# Substitutions in a nanobody against a FadR family regulator

The target is a DNA-binding FadR family transcriptional regulator from *Streptomyces netropsis*.

Target sequence: MQGAGWFVAGTGDRRPLVDQMTDLLGTKGVEVGDTFPSESELCAHFGVSRTAVRSAIAQMEGRGFIEMSPNRRRKIRALPTERGAS

Starting nanobody, numbered sequentially along the chain: QVKLEESGGGSVQAGGSLRLSCAASGHTSSMPIMGWFRQVPGKEREGVARIFVAYRSTWYADSVRDRFTISQDNAKNTVYLQMNSLKLEDTAIYYCTLLSPVDPDTDELIDVWGQGTQVTVSS

Here is the predicted structure of the unmutated complex.
């Protein structure tokens, strides 16, 4: 049973979830080919429903940032263009 | 098997600052989410801040946003909570928490909790 406090919805960032999730790819040290977080990890971190996470993942897939890998985890296919200077 | 050890709590006057530390020991090779909850006795625990360690992505409760900063030490599996501009209502027991996958192939998560450290803010 996951504690209720872990899944409290975030209220400080009001941008669409897909944009918040795409920001993860701008982190220094994150590279093409790395494993993208699971649905449960994303639900826990952002405090959102699995349905919302799946919708955002589908958008990220459609934008070419992530793709399903043979091991059934998604991996990073491309990084945002504004990720440059460390 | 993962253990969390908090430190850095104490008493401070309103407007002051404290820094909490949480060291994780044991084996975690996944992408943990680490964070802090707090509890005032007689009330439910509330999330304060968390960090998606591999991505350095942070979340803060609205009540602490812009006053508290969560950060990490890459070399030692340690996270910190810098608490500035402390208010009376920040008085609570602060618990370090860690959430990680049960194993690399499942989407099930488990949570680990520290023993808690008291923070008391006085006028």
């Amino acid at each position: 049973m996951q504690g209720a406090g872990w899944f409290v919805a975030g209220t400080g960032d009001r941008r669409p979830l897909v944009d918040q999730m795409t920001d993860l790819l701008g982190t220094k040290g994150v590279e093409v080919g790395d494993t993208f977080p699971s649905e449960s990890e994303l639900c826990a971190h952002f405090g959102v429903s699995r349905t919302a996470v799946r919708s955002a993942i589908a958008q990220m897939e459609g934008r070419g940032f992530i793709e399903m890998s043979p091991n059934r985890r998604r991996k990073i296919r491309a990084l945002p263009t504004e990720r440059g200077a460390s | 098997q993962v253990k969390l050890e908090e430190s850095g709590g104490g008493s401070v006057q309103a407007g002051g600052s404290l820094r909490l530390s949480c060291a994780a020991s044991g084996h975690t090779s996944s992408m943990p989410i680490m964070g802090w909850f707090r509890q005032v006795p007689g009330k439910e625990r509330e999330g304060v801040a968390r960090i998606f360690v591999a991505y350095r992505s942070t979340w803060y409760a609205d009540s602490v946003r812009d006053r508290f900063t969560i950060s990490q030490d890459n070399a030692k599996n340690t996270v910190y909570l810098q608490m500035n501009s402390l208010k009376l209502e920040d008085t609570a027991i602060y618990y370090c928490t860690l959430l990680s996958p049960v194993d690399p192939d499942t989407d099930e998560l488990i949570d680990v909790w520290g023993q808690g450290t008291q923070v008391t803010v006085s006028s």

All structures and binding changes are computed rather than measured, and reflect how a prediction model judges each variant's interface.

## G35A/P101R

With G35A in CDR1 and P101R in CDR3, the nanobody is expected to be a stronger binder than the starting design. The added methyl group of A35 rests against target W6, which glycine only grazed. Proline hardly reached target E41, whereas the long R101 lies along both S38 and E41, albeit near the positive charge of target R73. Either substitution could supply the gain, and both enter the running best.

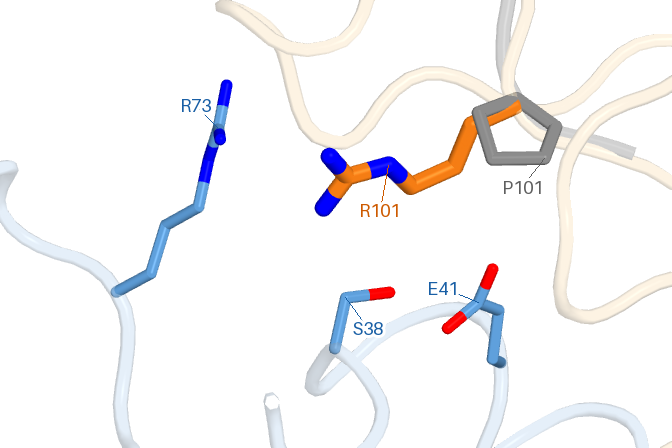
P101R beside target S38, E41 and R73, with the old side chain gray, the new one orange and target residues blue. Each close-up shows one of several predicted models, with close polar atoms joined by dashes; the text goes by what most predictions agree on, which may be fewer bonds.

## A54Y/D111M

Predicted affinity falls when A54Y in CDR2 is combined with D111M in CDR3. Both original residues made only marginal contact. Y54 now meets target V30 and hydrogen bonds to D34, while M111 leans on target W6. These added contacts do not explain the decline, and the pair is dropped.

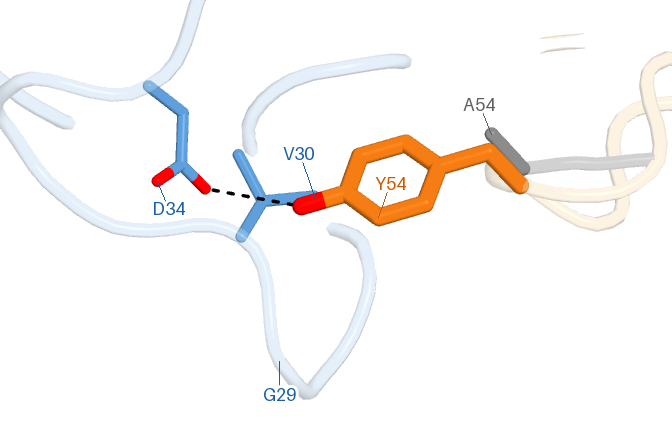
A54Y with target G29, V30 and D34.

## R101G

R101G alone is expected to give a much weaker binder, and the complex can no longer be modelled with confidence. Glycine has no side chain to lay against target S38 and E41. Since the starting design manages with proline here, extra flexibility in CDR3 may add to the cost. R101 stays.

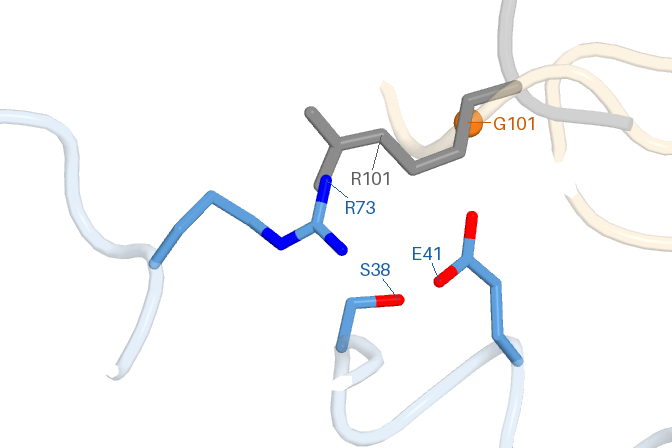
R101G with target S38, E41 and R73.

## I33V

Shortening a CDR1 side chain by I33V lowers predicted affinity sharply. I33 sits among target W6, E41 and H45, and with valine no reliable binding mode emerges. Only one carbon is lost, which suggests that this site demands a close fit. Isoleucine is retained.

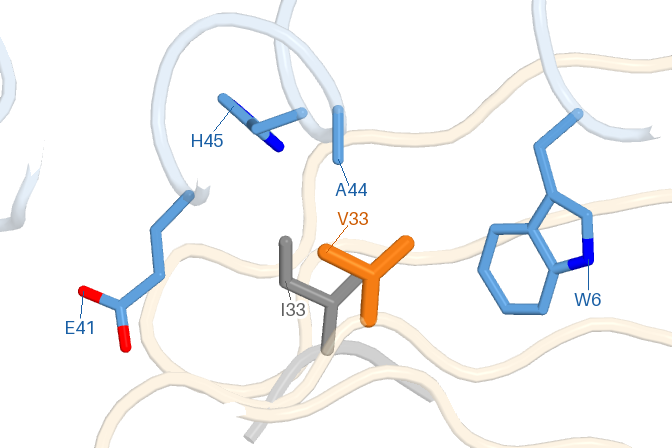
I33V with target W6, E41, A44 and H45.

## L98F

The CDR3 variant L98F is expected to be a weaker binder. Leucine just brushed target W6, and phenylalanine makes no consistent contact with the target. Elsewhere, nanobody F52 gains contact with target E41, but M31 leaves target P37 and Y55 loses its backbone hydrogen bond to target T27. The ring may disturb neighbouring loops, and it is not kept.

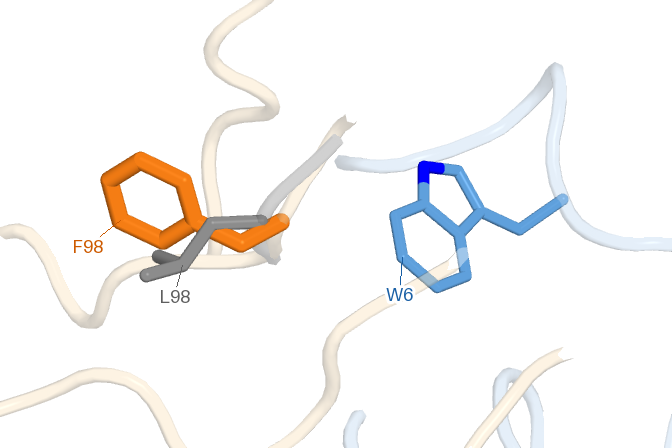
L98F with target W6.

## P104I

Predicted affinity is essentially unchanged by P104I in CDR3. Isoleucine settles against target R73, which proline scarcely touched. Nanobody R50 gains a hydrogen bond to the backbone of target W6, while M31 loses contact with target T35. These changes may offset each other, and the running best keeps proline.

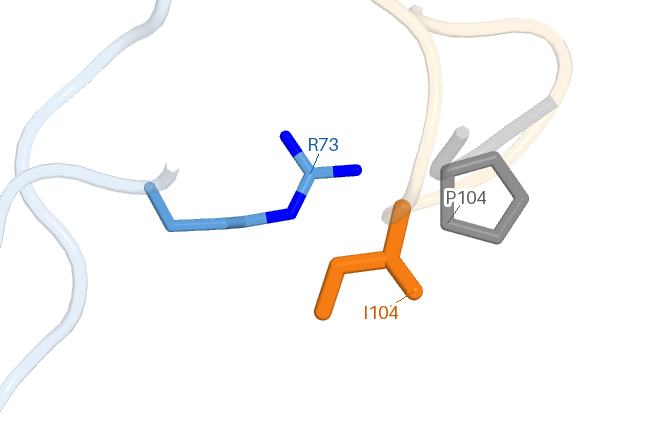
P104I with target R73.

## I33L/D107I

Together, I33L and D107I cause a steep fall in predicted affinity, leaving the binding mode uncertain. Leucine shifts the branch point of the side chain facing target W6, E41 and H45. In CDR3, isoleucine cannot reproduce the side-chain hydrogen bonds of D107 to target S38 and S40, or its salt bridge to target R50. Either change could be responsible, and neither is adopted.

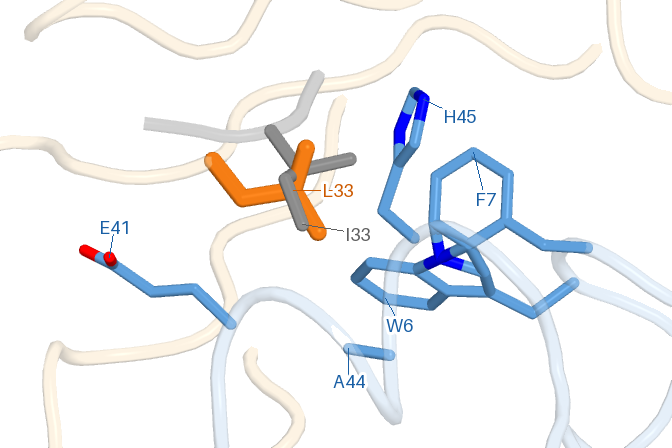
I33L with target W6, F7, E41, A44 and H45.

## F52L

With F52L in CDR2, predicted affinity rises. Leucine keeps the ring's contacts with target P37 and H45 and also reaches L24. Nanobody Y55 gains a hydrogen bond to the backbone of target T35, P32 meets target E41, and R101 forms a salt bridge with that glutamate, although M31 loses target T35 and P37. The smaller, branched side chain appears to let the surrounding surfaces settle together better. This variant becomes the running best.

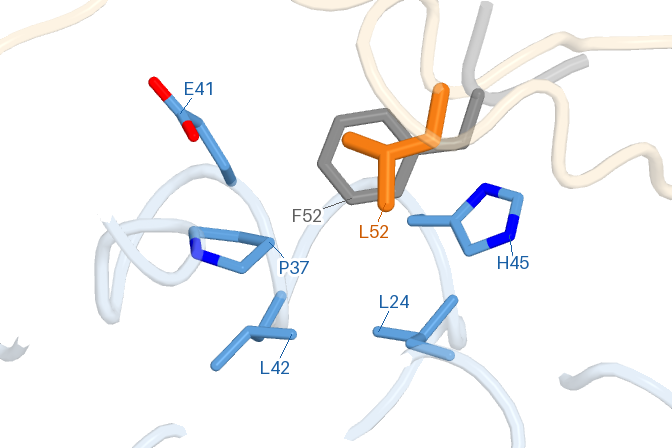
F52L with target L24, P37, E41, L42 and H45.

## P32L/L99R

Pairing P32L in CDR1 with L99R in CDR3 is expected to make a far weaker binder, with no dependable model of the complex. P32 lay against target E41 and L99 against target W6. Losing proline may loosen CDR1, while arginine brings a charge to a hydrophobic contact. The two effects cannot be separated, and both are discarded.

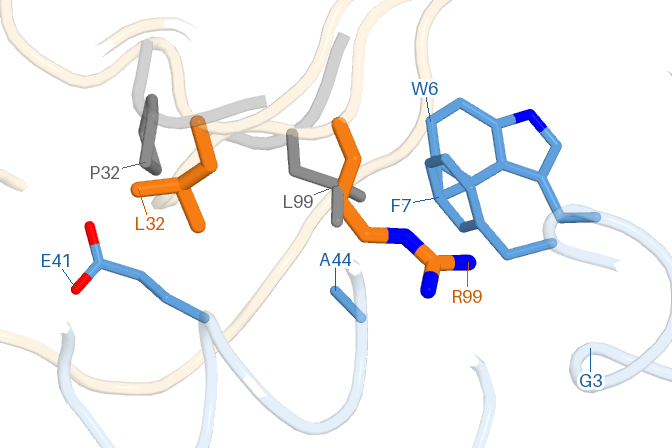
L99R and P32L with target G3, W6, F7, E41 and A44.

## S30D/Y55F

Predicted affinity drops heavily with S30D in CDR1 and Y55F in CDR2, and the nanobody cannot be placed reliably. S30 had no persistent target contact. Y55 lay against target L24, V30 and P37, with its hydroxyl bonded to the backbone of T35. Removing that hydroxyl is a plausible cause, though the new charge at position 30 may also matter. The running best stands.

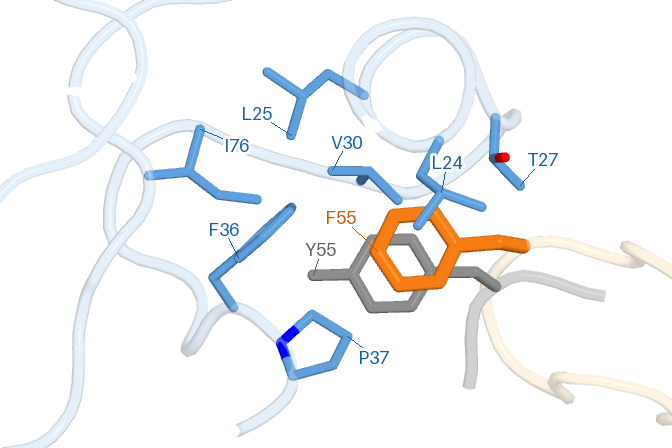
Y55F with target L24, T27, V30, F36, P37 and I76.

## T28I/A54R

The variant carrying T28I in CDR1 and A54R in CDR2 is expected to be a stronger binder. Position 28 stays clear of the target with either residue, whereas R54 reaches across a gap left by alanine to form a salt bridge with target D34. Nanobody M31 also regains target T35 and P37, while P32 leaves target E41. The salt bridge is the likelier source of the gain, but this variant does not isolate it. Both substitutions join the running best.

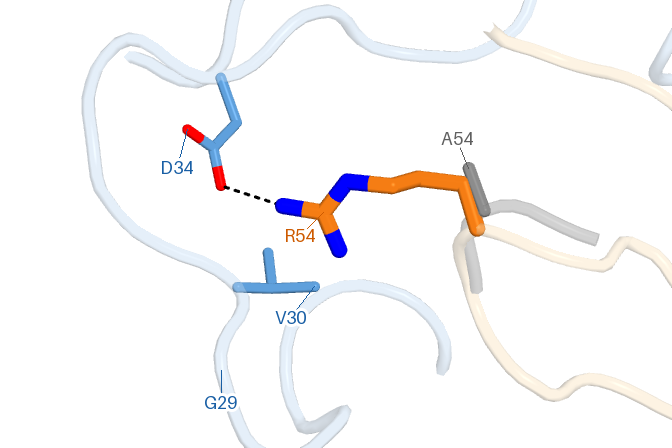
A54R with target G29, V30 and D34.

## M31Y/R101H

M31Y/R101H leaves predicted affinity about level. Tyrosine gives up methionine's contacts with target T35, P37 and E41. Histidine still lies against target E41, now with a hydrogen bond, and avoids the like-charge pairing with target R73. Nanobody P32, I33 and T97 also gain contacts, so losses and gains may balance. The pair is not carried forward.

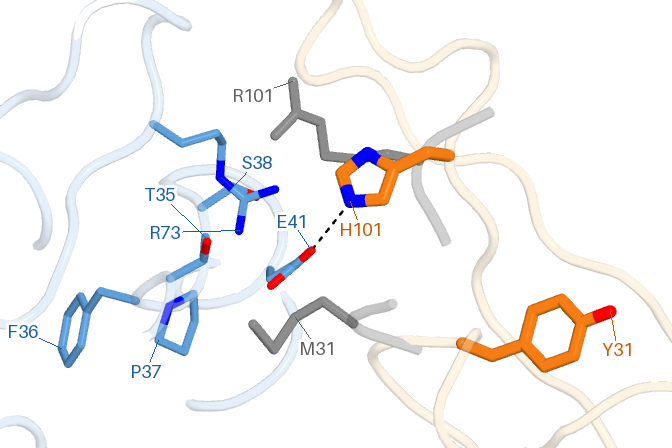
R101H and M31Y with target T35, P37, S38, E41 and R73.

## L52F/R101P

Restoring two starting residues through L52F/R101P reduces predicted affinity greatly. F52 touches target P37, E41 and H45 but gives up L24, and P101 only skims E41. Nanobody Y55 loses its bond to the backbone of target T35, and M31 leaves target T35 and P37. This agrees with the earlier variants at both positions without apportioning the loss. L52 and R101 remain.

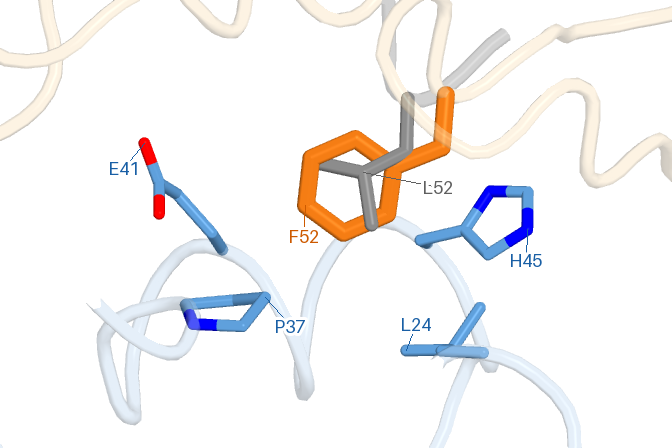
L52F with target L24, P37, E41 and H45.

## R54D

Reversing a charge by R54D is expected to yield a much weaker binder. The salt bridge to target D34 disappears, and the short aspartate makes only slight contact with target T27. Its negative charge may also be unwelcome near D34. This single substitution supports a real contribution from arginine in the modelled interface, and R54 is kept.

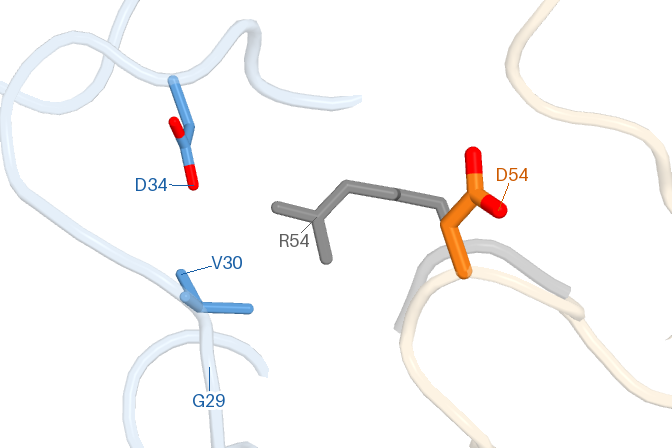
R54D with target G29, V30 and D34.

## I33Y

Predicted affinity plunges with I33Y, and no convincing complex forms in the model. Tyrosine is probably too bulky for the space isoleucine fills among target W6, E41 and H45. Given that the smaller valine also fares badly, the site seems to select for exact size and shape. I33 stays.

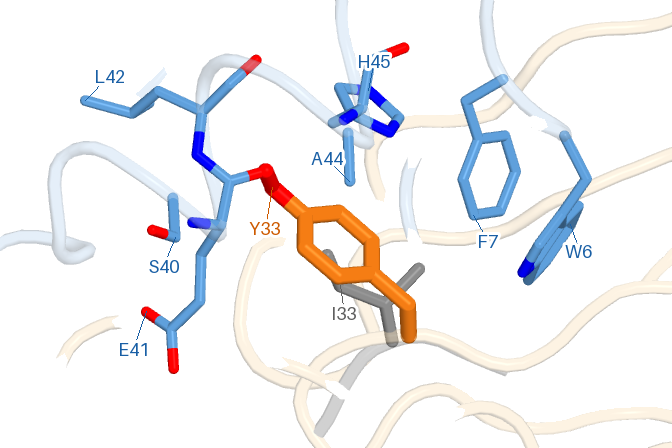
I33Y with target W6, F7, S40, E41, A44 and H45.

## I33H/S57L

The combination I33H/S57L is expected to be a far weaker binder, and its placement on the target is uncertain. Histidine puts a polar ring into the close-fitting site at position 33. In CDR2, S57 hydrogen bonded to target H45 through both backbone and side chain, and leucine removes the hydroxyl. Position 33 is sensitive enough that the cost of S57L remains unknown. Neither is retained.

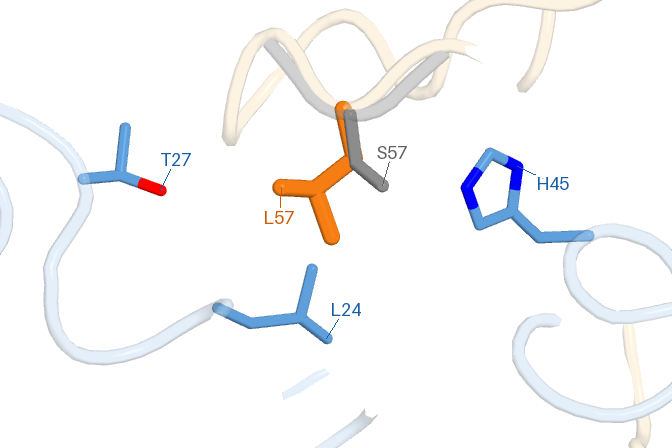
S57L with target L24, T27 and H45, with the variant laid onto the earlier design's pose.

## The resulting design

The best design overall carries T28I, G35A, F52L, A54R and P101R. It is expected to be a much stronger binder than the starting nanobody, and its interface is modelled with confidence.

Final sequence: QVKLEESGGGSVQAGGSLRLSCAASGHISSMPIMAWFRQVPGKEREGVARILVRYRSTWYADSVRDRFTISQDNAKNTVYLQMNSLKLEDTAIYYCTLLSRVDPDTDELIDVWGQGTQVTVSS

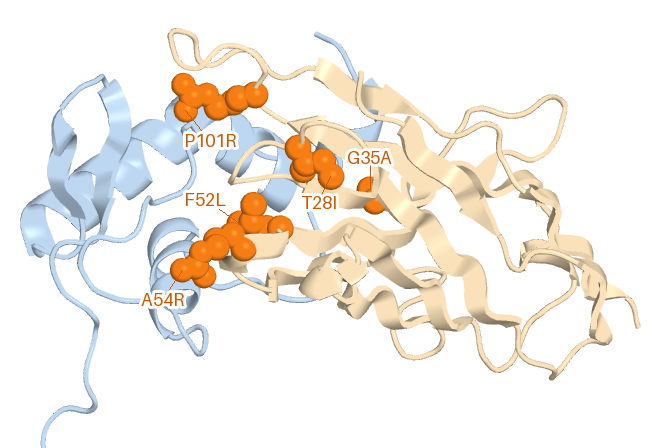
The final complex, with the target pale blue, the nanobody pale orange and side chains that differ from the start as orange spheres.

## What the target asks of a binder

The predictions favor a snug, largely hydrophobic surface around target W6 and H45. Nanobody I33 touches both, with A35, F37 and L99 against W6, and R50 and S57 hydrogen bonding to H45. Leucine is preferred to phenylalanine at position 52, between target L24 and H45, and Y55 covers the neighbouring hydrophobic patch while bonding to the target backbone.

Around this core, the predictions favor arginine at nanobody position 54, opposite target D34, and a side chain at 101 that reaches target E41, such as arginine or possibly histidine. D107 supplies polar contacts to target S38, S40 and R50, although its importance, like that of Y55, S57 and L99, is tested only in paired substitutions.

The changes to avoid in the nanobody are resizing I33, placing an acid at 54, putting glycine at 101 and introducing phenylalanine at 98. Extra peripheral contacts, as at positions 104 and 111, do not by themselves ensure higher predicted affinity.